# Fitting a minibinder to a SirA family protein

A proline in a helix, with glutamates close by, marks this site on a SirA family protein from Sulfolobaceae. Neighbouring strands offer exposed backbone, nonpolar side chains and more acidic groups.

Target sequence: MSEVIQSKEELRSYLQAKEAIGTDKVEVVVTEDVLEASPEIARKYNYSIVDGEDLPNGYVKLYLVYRKLK

Starting minibinder, 77 residues: SKEEEEAFKQDLIRVLAVKVRIFMKRRGFRLSEKDIMRVAREILAYMVRRYGDEYPKVSSTKVAKEYVAELAARLAQ

Predicted starting complex, target first:
Amino acid sequence: MSEVIQSKEELRSYLQAKEAIGTDKVEVVVTEDVLEASPEIARKYNYSIVDGEDLPNGYVKLYLVYRKLK
Amino acid sequence: SKEEEEAFKQDLIRVLAVKVRIFMKRRGFRLSEKDIMRVAREILAYMVRRYGDEYPKVSSTKVAKEYVAELAARLAQ
């Protein structure tokens, strides 16, 4: 099913949940507005953005990888 | 920290690269991934130079659109 994250709070909750269960690699579809905030949000939950893919309907698929900081 | 700031810059470069690809496609240009990344890094360097410490607060969409418009104009010559 298509699950598009359409708000910053939704992305924060999504990545917080993924971090809590130890997910190393995350793929998420976001709107352009959410994309704008994604570096800040990914950093907050210790994910790095390693790639992005434009989709036909104007959404963006992001590929994130958990980074462990000392 | 410097490591956290560098990580943020790399993430922003990836977002900028996506925007560059989208905006160039809309104008009929298809750049290599290498060139897209180079342009994304140039846009980030410009943002840091122009806006200093405020660069994270500046709309990357607005800056990328302006940069791509100028780049596309040069490529069309």

The binder's first helix lies across the target's Pro39 and Leu35 and follows the strand from Ser48 to Asp54, while the start of its third helix meets the target's Glu36. All structures and binding changes here are computed, and none has been checked by experiment. Each trial makes one mutation in the incumbent, the best design so far.

## A7L

Binder Ala7, in the first helix, only grazes the target's Arg67. How does A7L change binding?

It erodes predicted binding, and the starting design stays. The variant cannot be placed reliably on the target, so no contacts explain the loss.

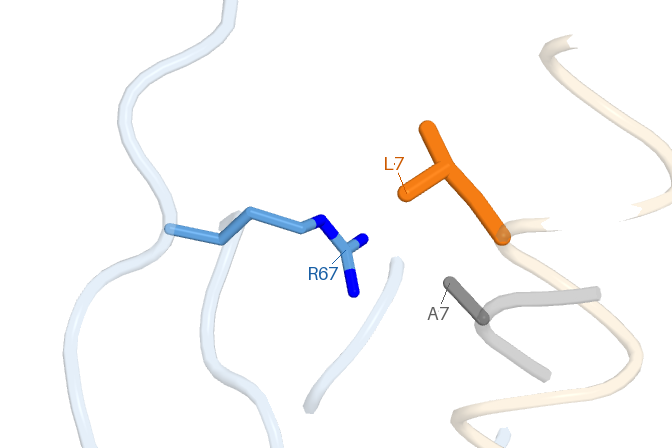
A7L near target Arg67, with the old side chain gray, the new one orange and the target's residues blue. In every panel, a dashed line is a polar contact in that particular model; a bond that most other predictions lack is treated as absent in the text.

## K25Q

Binder Lys25, in the first helix, forms a salt bridge with the target's Asp54. If K25Q is introduced, is binding predicted to drop?

Yes, sharply, so lysine stays. No dependable bound structure emerges, but neutral glutamine cannot form a salt bridge, which suggests the charge matters.

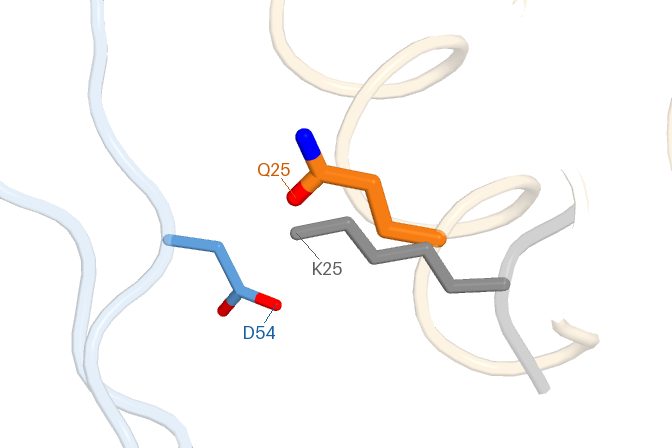
K25Q beside target Asp54.

## I22M

Binder Ile22, in the first helix, rests against the target's Asp54. How would I22M change the interaction?

It is predicted to strengthen it greatly, and the variant becomes the incumbent. Met22 touches the target's Glu32 as well as Asp54. Its longer, unbranched side chain probably follows this surface better than isoleucine can.

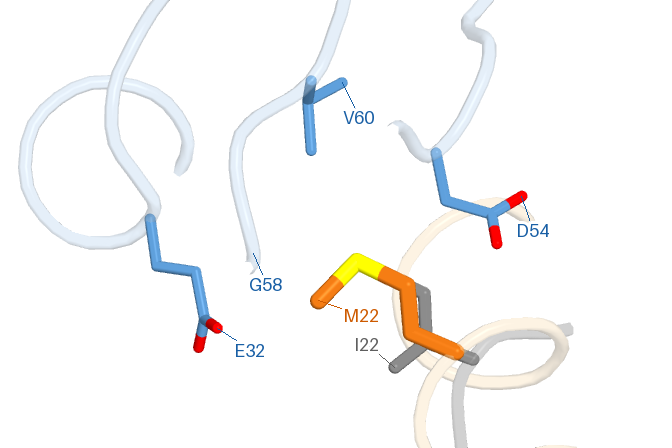
I22M among target Glu32, Asp54, Gly58 and Val60.

## S60K

Binder Ser60, in the third helix, hydrogen-bonds through its backbone to the target's Glu36. Is predicted binding stronger or weaker with S60K?

Neither; it is about equal, and serine stays. Lys60 keeps the backbone bond, which needs no particular side chain, and leans on Glu36. Elsewhere, binder Val18 gains contact with target Leu35, while binder Ser59 and Phe8 let go of target Glu36 and Arg43, respectively. These shifts may cancel.

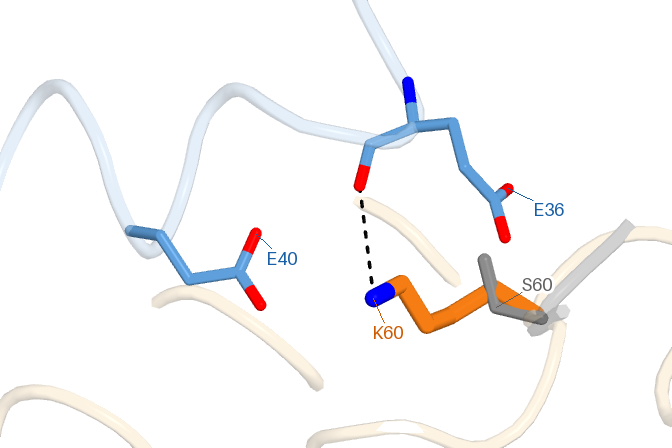
S60K with target Glu36 and Glu40.

## T61N

Binder Thr61, also in the third helix, hydrogen-bonds to the target's Glu36 through both backbone and side chain. Does T61N strengthen binding?

No, modelled binding stays about the same, and threonine remains. Asn61 keeps only the backbone bond, so the side-chain bond seems to add little.

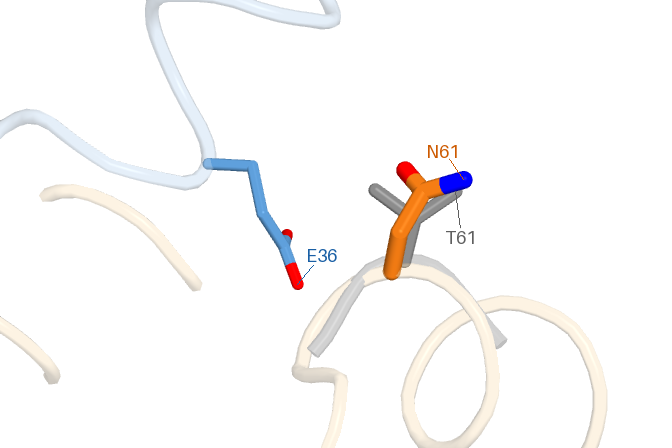
T61N beside target Glu36.

## D11Y

Binder Asp11, in the first helix, nestles against the target's Pro39, Ser48 and Ile49 and hydrogen-bonds to the Ile49 backbone. Does the D11Y variant bind more tightly than the incumbent?

No, it is predicted to bind far less tightly and is dropped. Its placement is uncertain, but a tyrosine ring is probably too large for this space between the target's helix and strand.

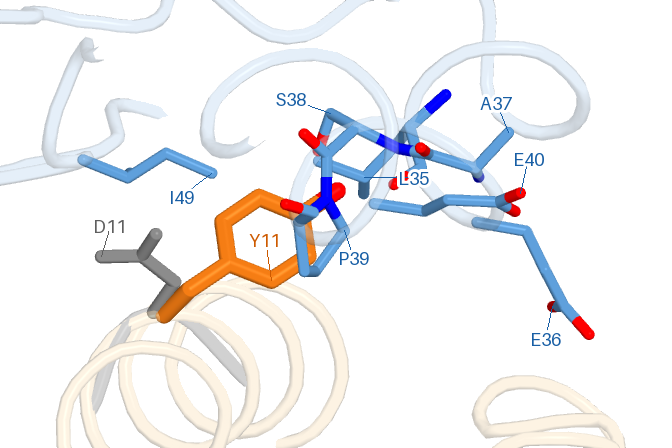
D11Y laid onto the earlier design's pose, with target Leu35 through Glu40 and Ile49.

## F8W

Binder Phe8, in the first helix, lies against the target's Pro39 and Arg43. Briefly, what does F8W do to binding?

It lowers computed binding, so phenylalanine stays. Trp8 touches the same residues, and the contacts leave the loss unexplained.

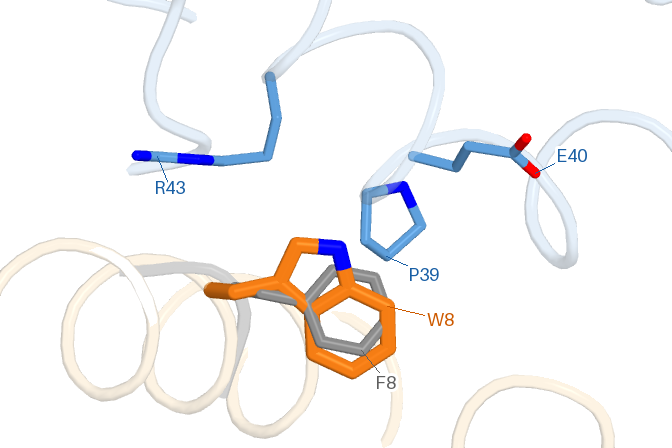
F8W with target Pro39, Glu40 and Arg43.

## F23D

Binder Phe23, in the first helix, just brushes the target's Glu32. Assuming F23D is made, is binding predicted to drop?

No, it is predicted to rise, and F23D joins I22M in the incumbent. Asp23 has no lasting contact with the target. Binder Val18 gains contact with target Leu35, while binder Lys19 loses its salt bridge to target Glu36. The helix may settle differently, but the contacts give no clear cause.

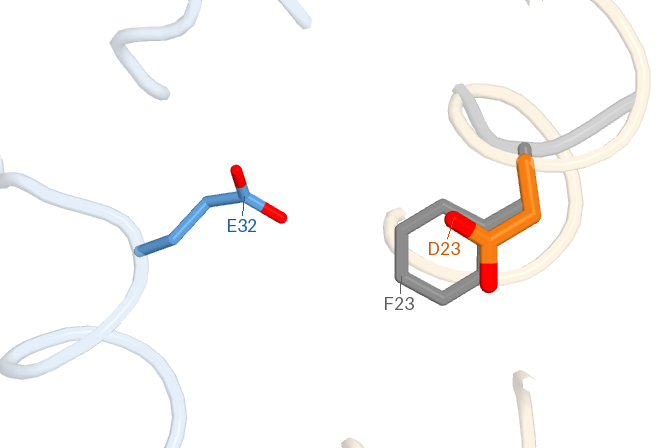
F23D near target Glu32.

## S60H

Binder Ser60 still holds the target's Glu36 through its backbone. How would S60H alter the interaction?

It is not expected to change it much, and the incumbent stands. His60 rests on Glu36 and hydrogen-bonds to that residue's backbone, and binder Thr61 also settles against it. Binder Val18 and Lys19 lose touch with target Leu35, perhaps offsetting the gains.

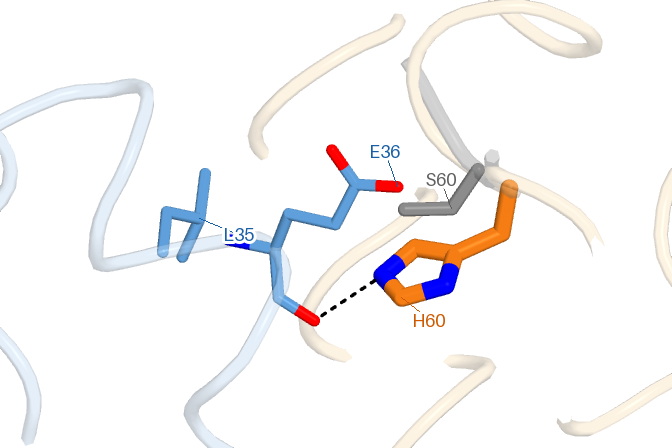
S60H with target Leu35 and Glu36.

## L12V

Binder Leu12, in the first helix, makes only glancing contact with the target's Pro39. Which word fits the L12V variant's binding, stronger or weaker?

Neither; the prediction is about equal, and leucine stays. Val12 sits against Pro39, binder Glu5 forms a salt bridge with target Arg43, and binder Phe8 reaches target Glu40. A smaller nonpolar residue appears acceptable, though the extra contacts bring no clear benefit.

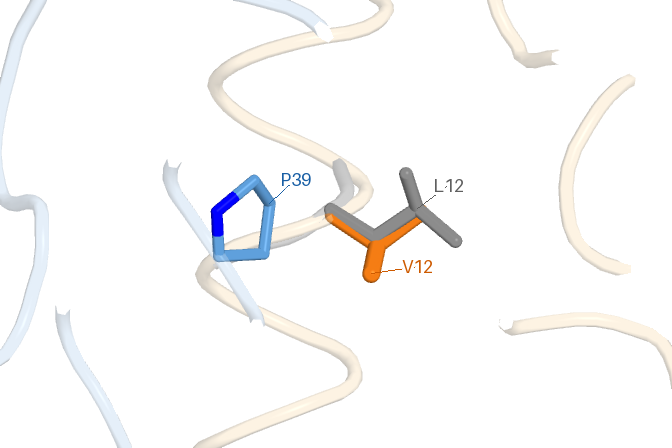
L12V beside target Pro39.

## M22D

In the incumbent, binder Met22 spreads over the target's Glu32, Asp54, Gly58 and Val60. Does M22D strengthen binding?

No, predicted binding gets much weaker, and methionine is kept. Asp22 puts a negative charge beside target Asp54, which loses its salt bridge with binder Arg21. Among other shifts, binder Arg14 loses its hydrogen bond to the target's Val50 backbone. Repulsion and reduced nonpolar contact are the likely causes.

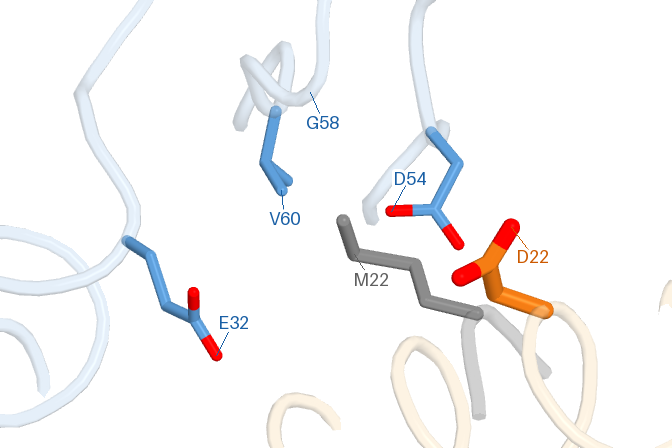
M22D among target Glu32, Asp54, Gly58 and Val60.

## L12E

Binder Leu12 still skims the target's Pro39. Does the L12E variant hold the target more tightly than the incumbent does?

No, far less tightly by prediction, so it is set aside. Glu12 touches Pro39, and binder Arg14 gains a hydrogen bond to the target's Ile49 backbone, neither of which explains a loss. Since valine is tolerated, the likely cost is a charge in partly buried, nonpolar surroundings.

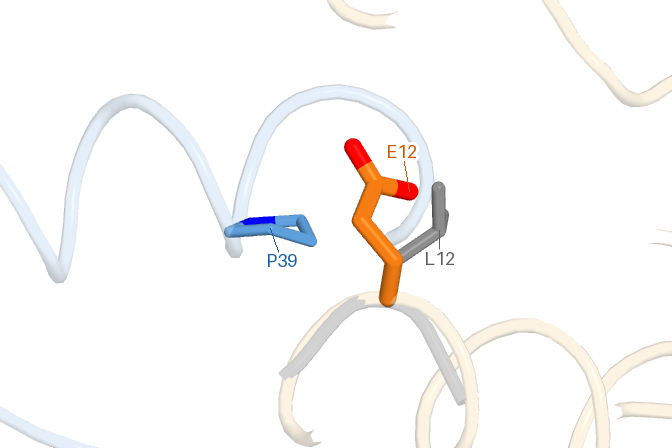
L12E beside target Pro39.

## Q10E

Binder Gln10, in the first helix, has no regular partner on the target. In short, how does Q10E change binding?

It boosts predicted binding and is carried forward with I22M+F23D. Glu10 also stays clear of the target, but binder Glu4 now meets target Leu69, and binder Phe8 meets target Glu40. The benefit is presumably indirect, perhaps through how the helix sits.

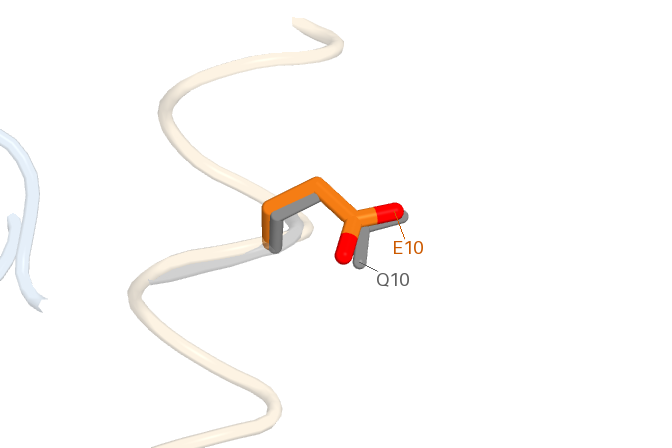
Q10E, with no target residue close enough to be drawn.

## A7L on Q10E+I22M+F23D

Binder Ala7 now lies against the target's Arg43 and Leu69. Supposing A7L is introduced here, is binding predicted to drop?

No, it is predicted to stay level, and alanine remains. Leu7 keeps both contacts and adds target Arg67. The same mutation sets the starting design back, so room for leucine seems to depend on the rest of the binder.

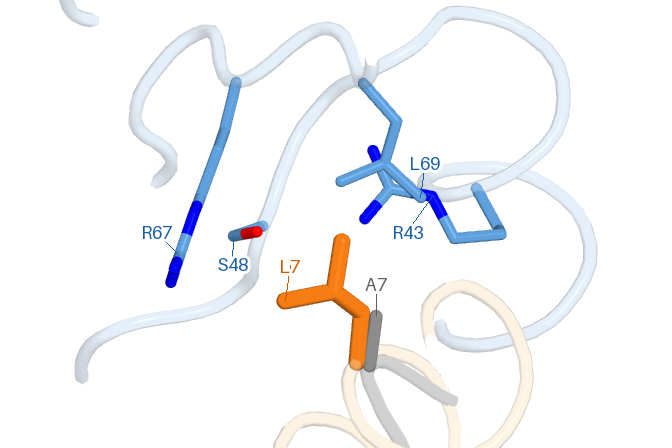
A7L among target Arg43, Ser48, Arg67 and Leu69.

## D11S

Binder Asp11 still touches the target's Pro39, Ser48 and Ile49 and bonds to the Ile49 backbone. How would D11S affect the interaction?

The modelled interaction hardly changes in strength, and aspartate stays. Ser11 gives up Ser48 but keeps the other contacts, including the hydrogen bond. Together with the tyrosine result, this suggests that compact size and hydrogen bonding matter more here than charge.

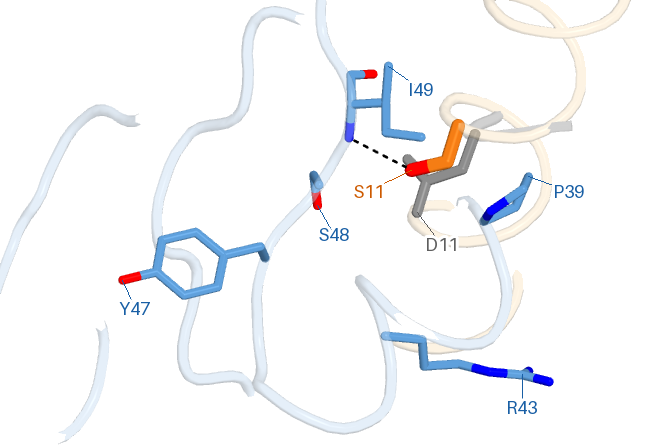
D11S with target Pro39, Arg43, Tyr47, Ser48 and Ile49.

## K25H

Binder Lys25 retains its salt bridge with the target's Asp54. Is binding stronger or weaker with K25H?

Weaker, the prediction says, so lysine is kept. His25 makes no persistent contact with the target. Shorter and mostly uncharged at neutral pH, histidine probably shares glutamine's inability to replace the charge pair.

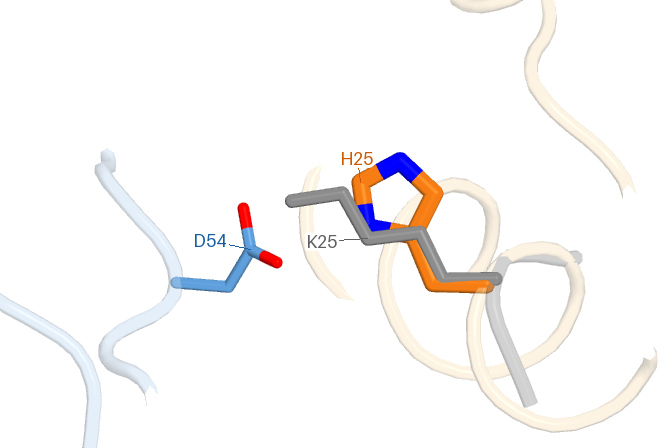
K25H near target Asp54.

## E4F

Binder Glu4, early in the first helix, touches the target's Leu69. Does E4F strengthen binding?

No, computed binding is about the same, and glutamate stays. Phe4 contacts target Arg43 as well as Leu69, while Arg43 gains a salt bridge with binder Asp11 and parts from binder Ala7. This edge of the interface appears to accept quite different side chains.

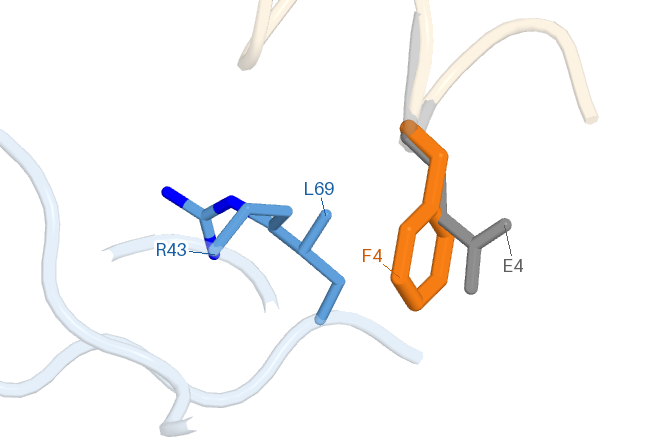
E4F with target Arg43 and Leu69.

## S60H on Q10E+I22M+F23D

Binder Ser60 has the same backbone bond to the target's Glu36 as before. Does this S60H variant bind more tightly than the incumbent?

No, it is expected to bind less tightly, and serine stays. His60 again rests on Glu36 and bonds to its backbone. This time, binder Asp23 comes near the like-charged target Glu32, and binder Glu4, Ala7 and Phe8 lose their respective contacts with target Leu69, Arg43 and Glu40. These distant shifts may explain why a previously neutral mutation now has a cost.

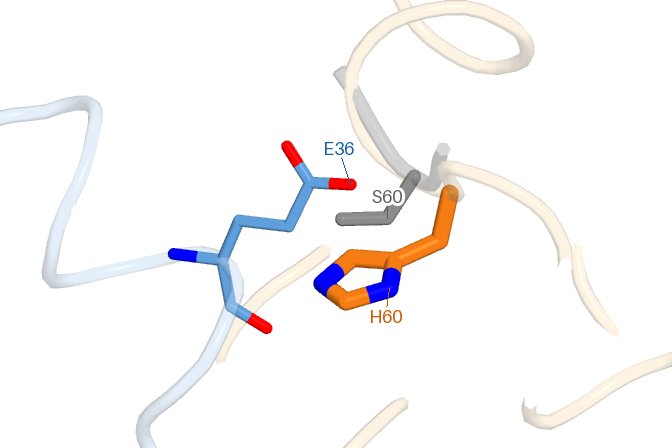
S60H beside target Glu36.

## R14N

Binder Arg14, in the first helix, stretches along the target's Ile49 and Val50 and hydrogen-bonds to the Val50 backbone. Put simply, how does R14N change binding?

It erodes predicted binding, and arginine remains. Asn14 makes only a hydrogen bond to the Ile49 backbone. Binder Glu4, Ala7 and Phe8 lose contacts, although Glu4 gains a salt bridge with target Arg43. Asparagine is probably too short to cover the strand as arginine does.

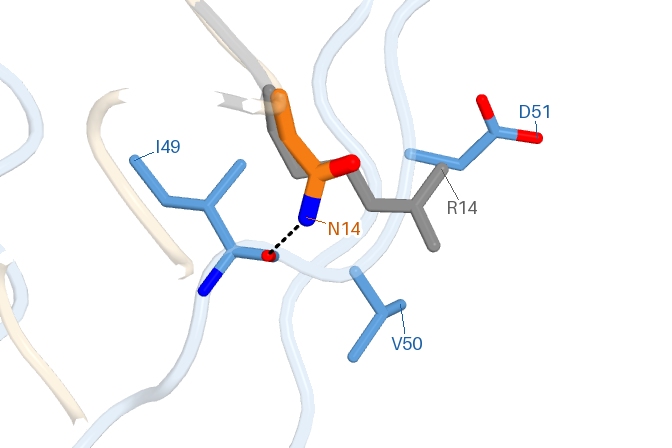
R14N with target Ile49, Val50 and Asp51.

## Q10E+I22M+F23D

The best design overall carries Q10E+I22M+F23D. It is predicted to bind far better than the start, and its interface is modelled with confidence.

Final sequence: SKEEEEAFKEDLIRVLAVKVRMDMKRRGFRLSEKDIMRVAREILAYMVRRYGDEYPKVSSTKVAKEYVAELAARLAQ

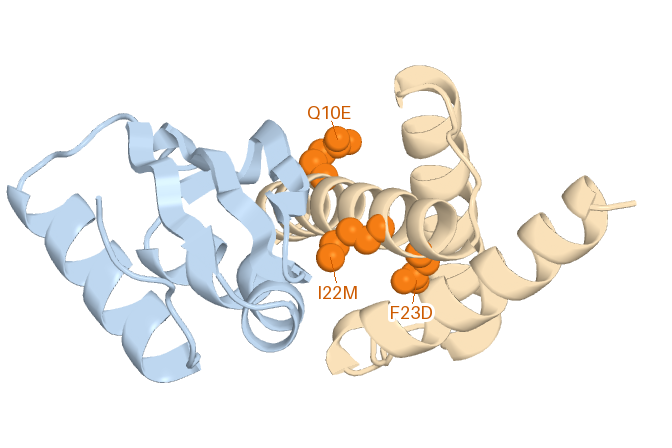
The final complex, with the target pale blue, the binder pale orange and the side chains of Q10E+I22M+F23D as orange spheres.

## What does this target want from a binder?

The predictions favor a helix with nonpolar residues along its contact face. Binder Phe8, Leu12 and Val15 gather around target Pro39, binder Val18 covers target Leu35 and Val60, and a flexible, uncharged Met22 reaches from target Glu32 to Asp54. Positive side chains meet those acids, with binder Arg21 and Lys25 pairing with Asp54, and binder Lys19 and Arg26 with Glu32.

Along the target's strand, they favor a compact hydrogen-bonding residue at binder position 11 and a long arginine at 14. Binder Ser59 and the Ser60 backbone hold target Glu36, and the larger residues tried at binder positions 60 and 61 bring no gain. Binder Glu10 and Asp23 help without steady contacts of their own, so their benefit may not transfer to other designs.

The predictions argue against negative charge at binder positions 12 and 22, tyrosine at 11, tryptophan at 8, asparagine at 14 and giving up the positive charge at 25.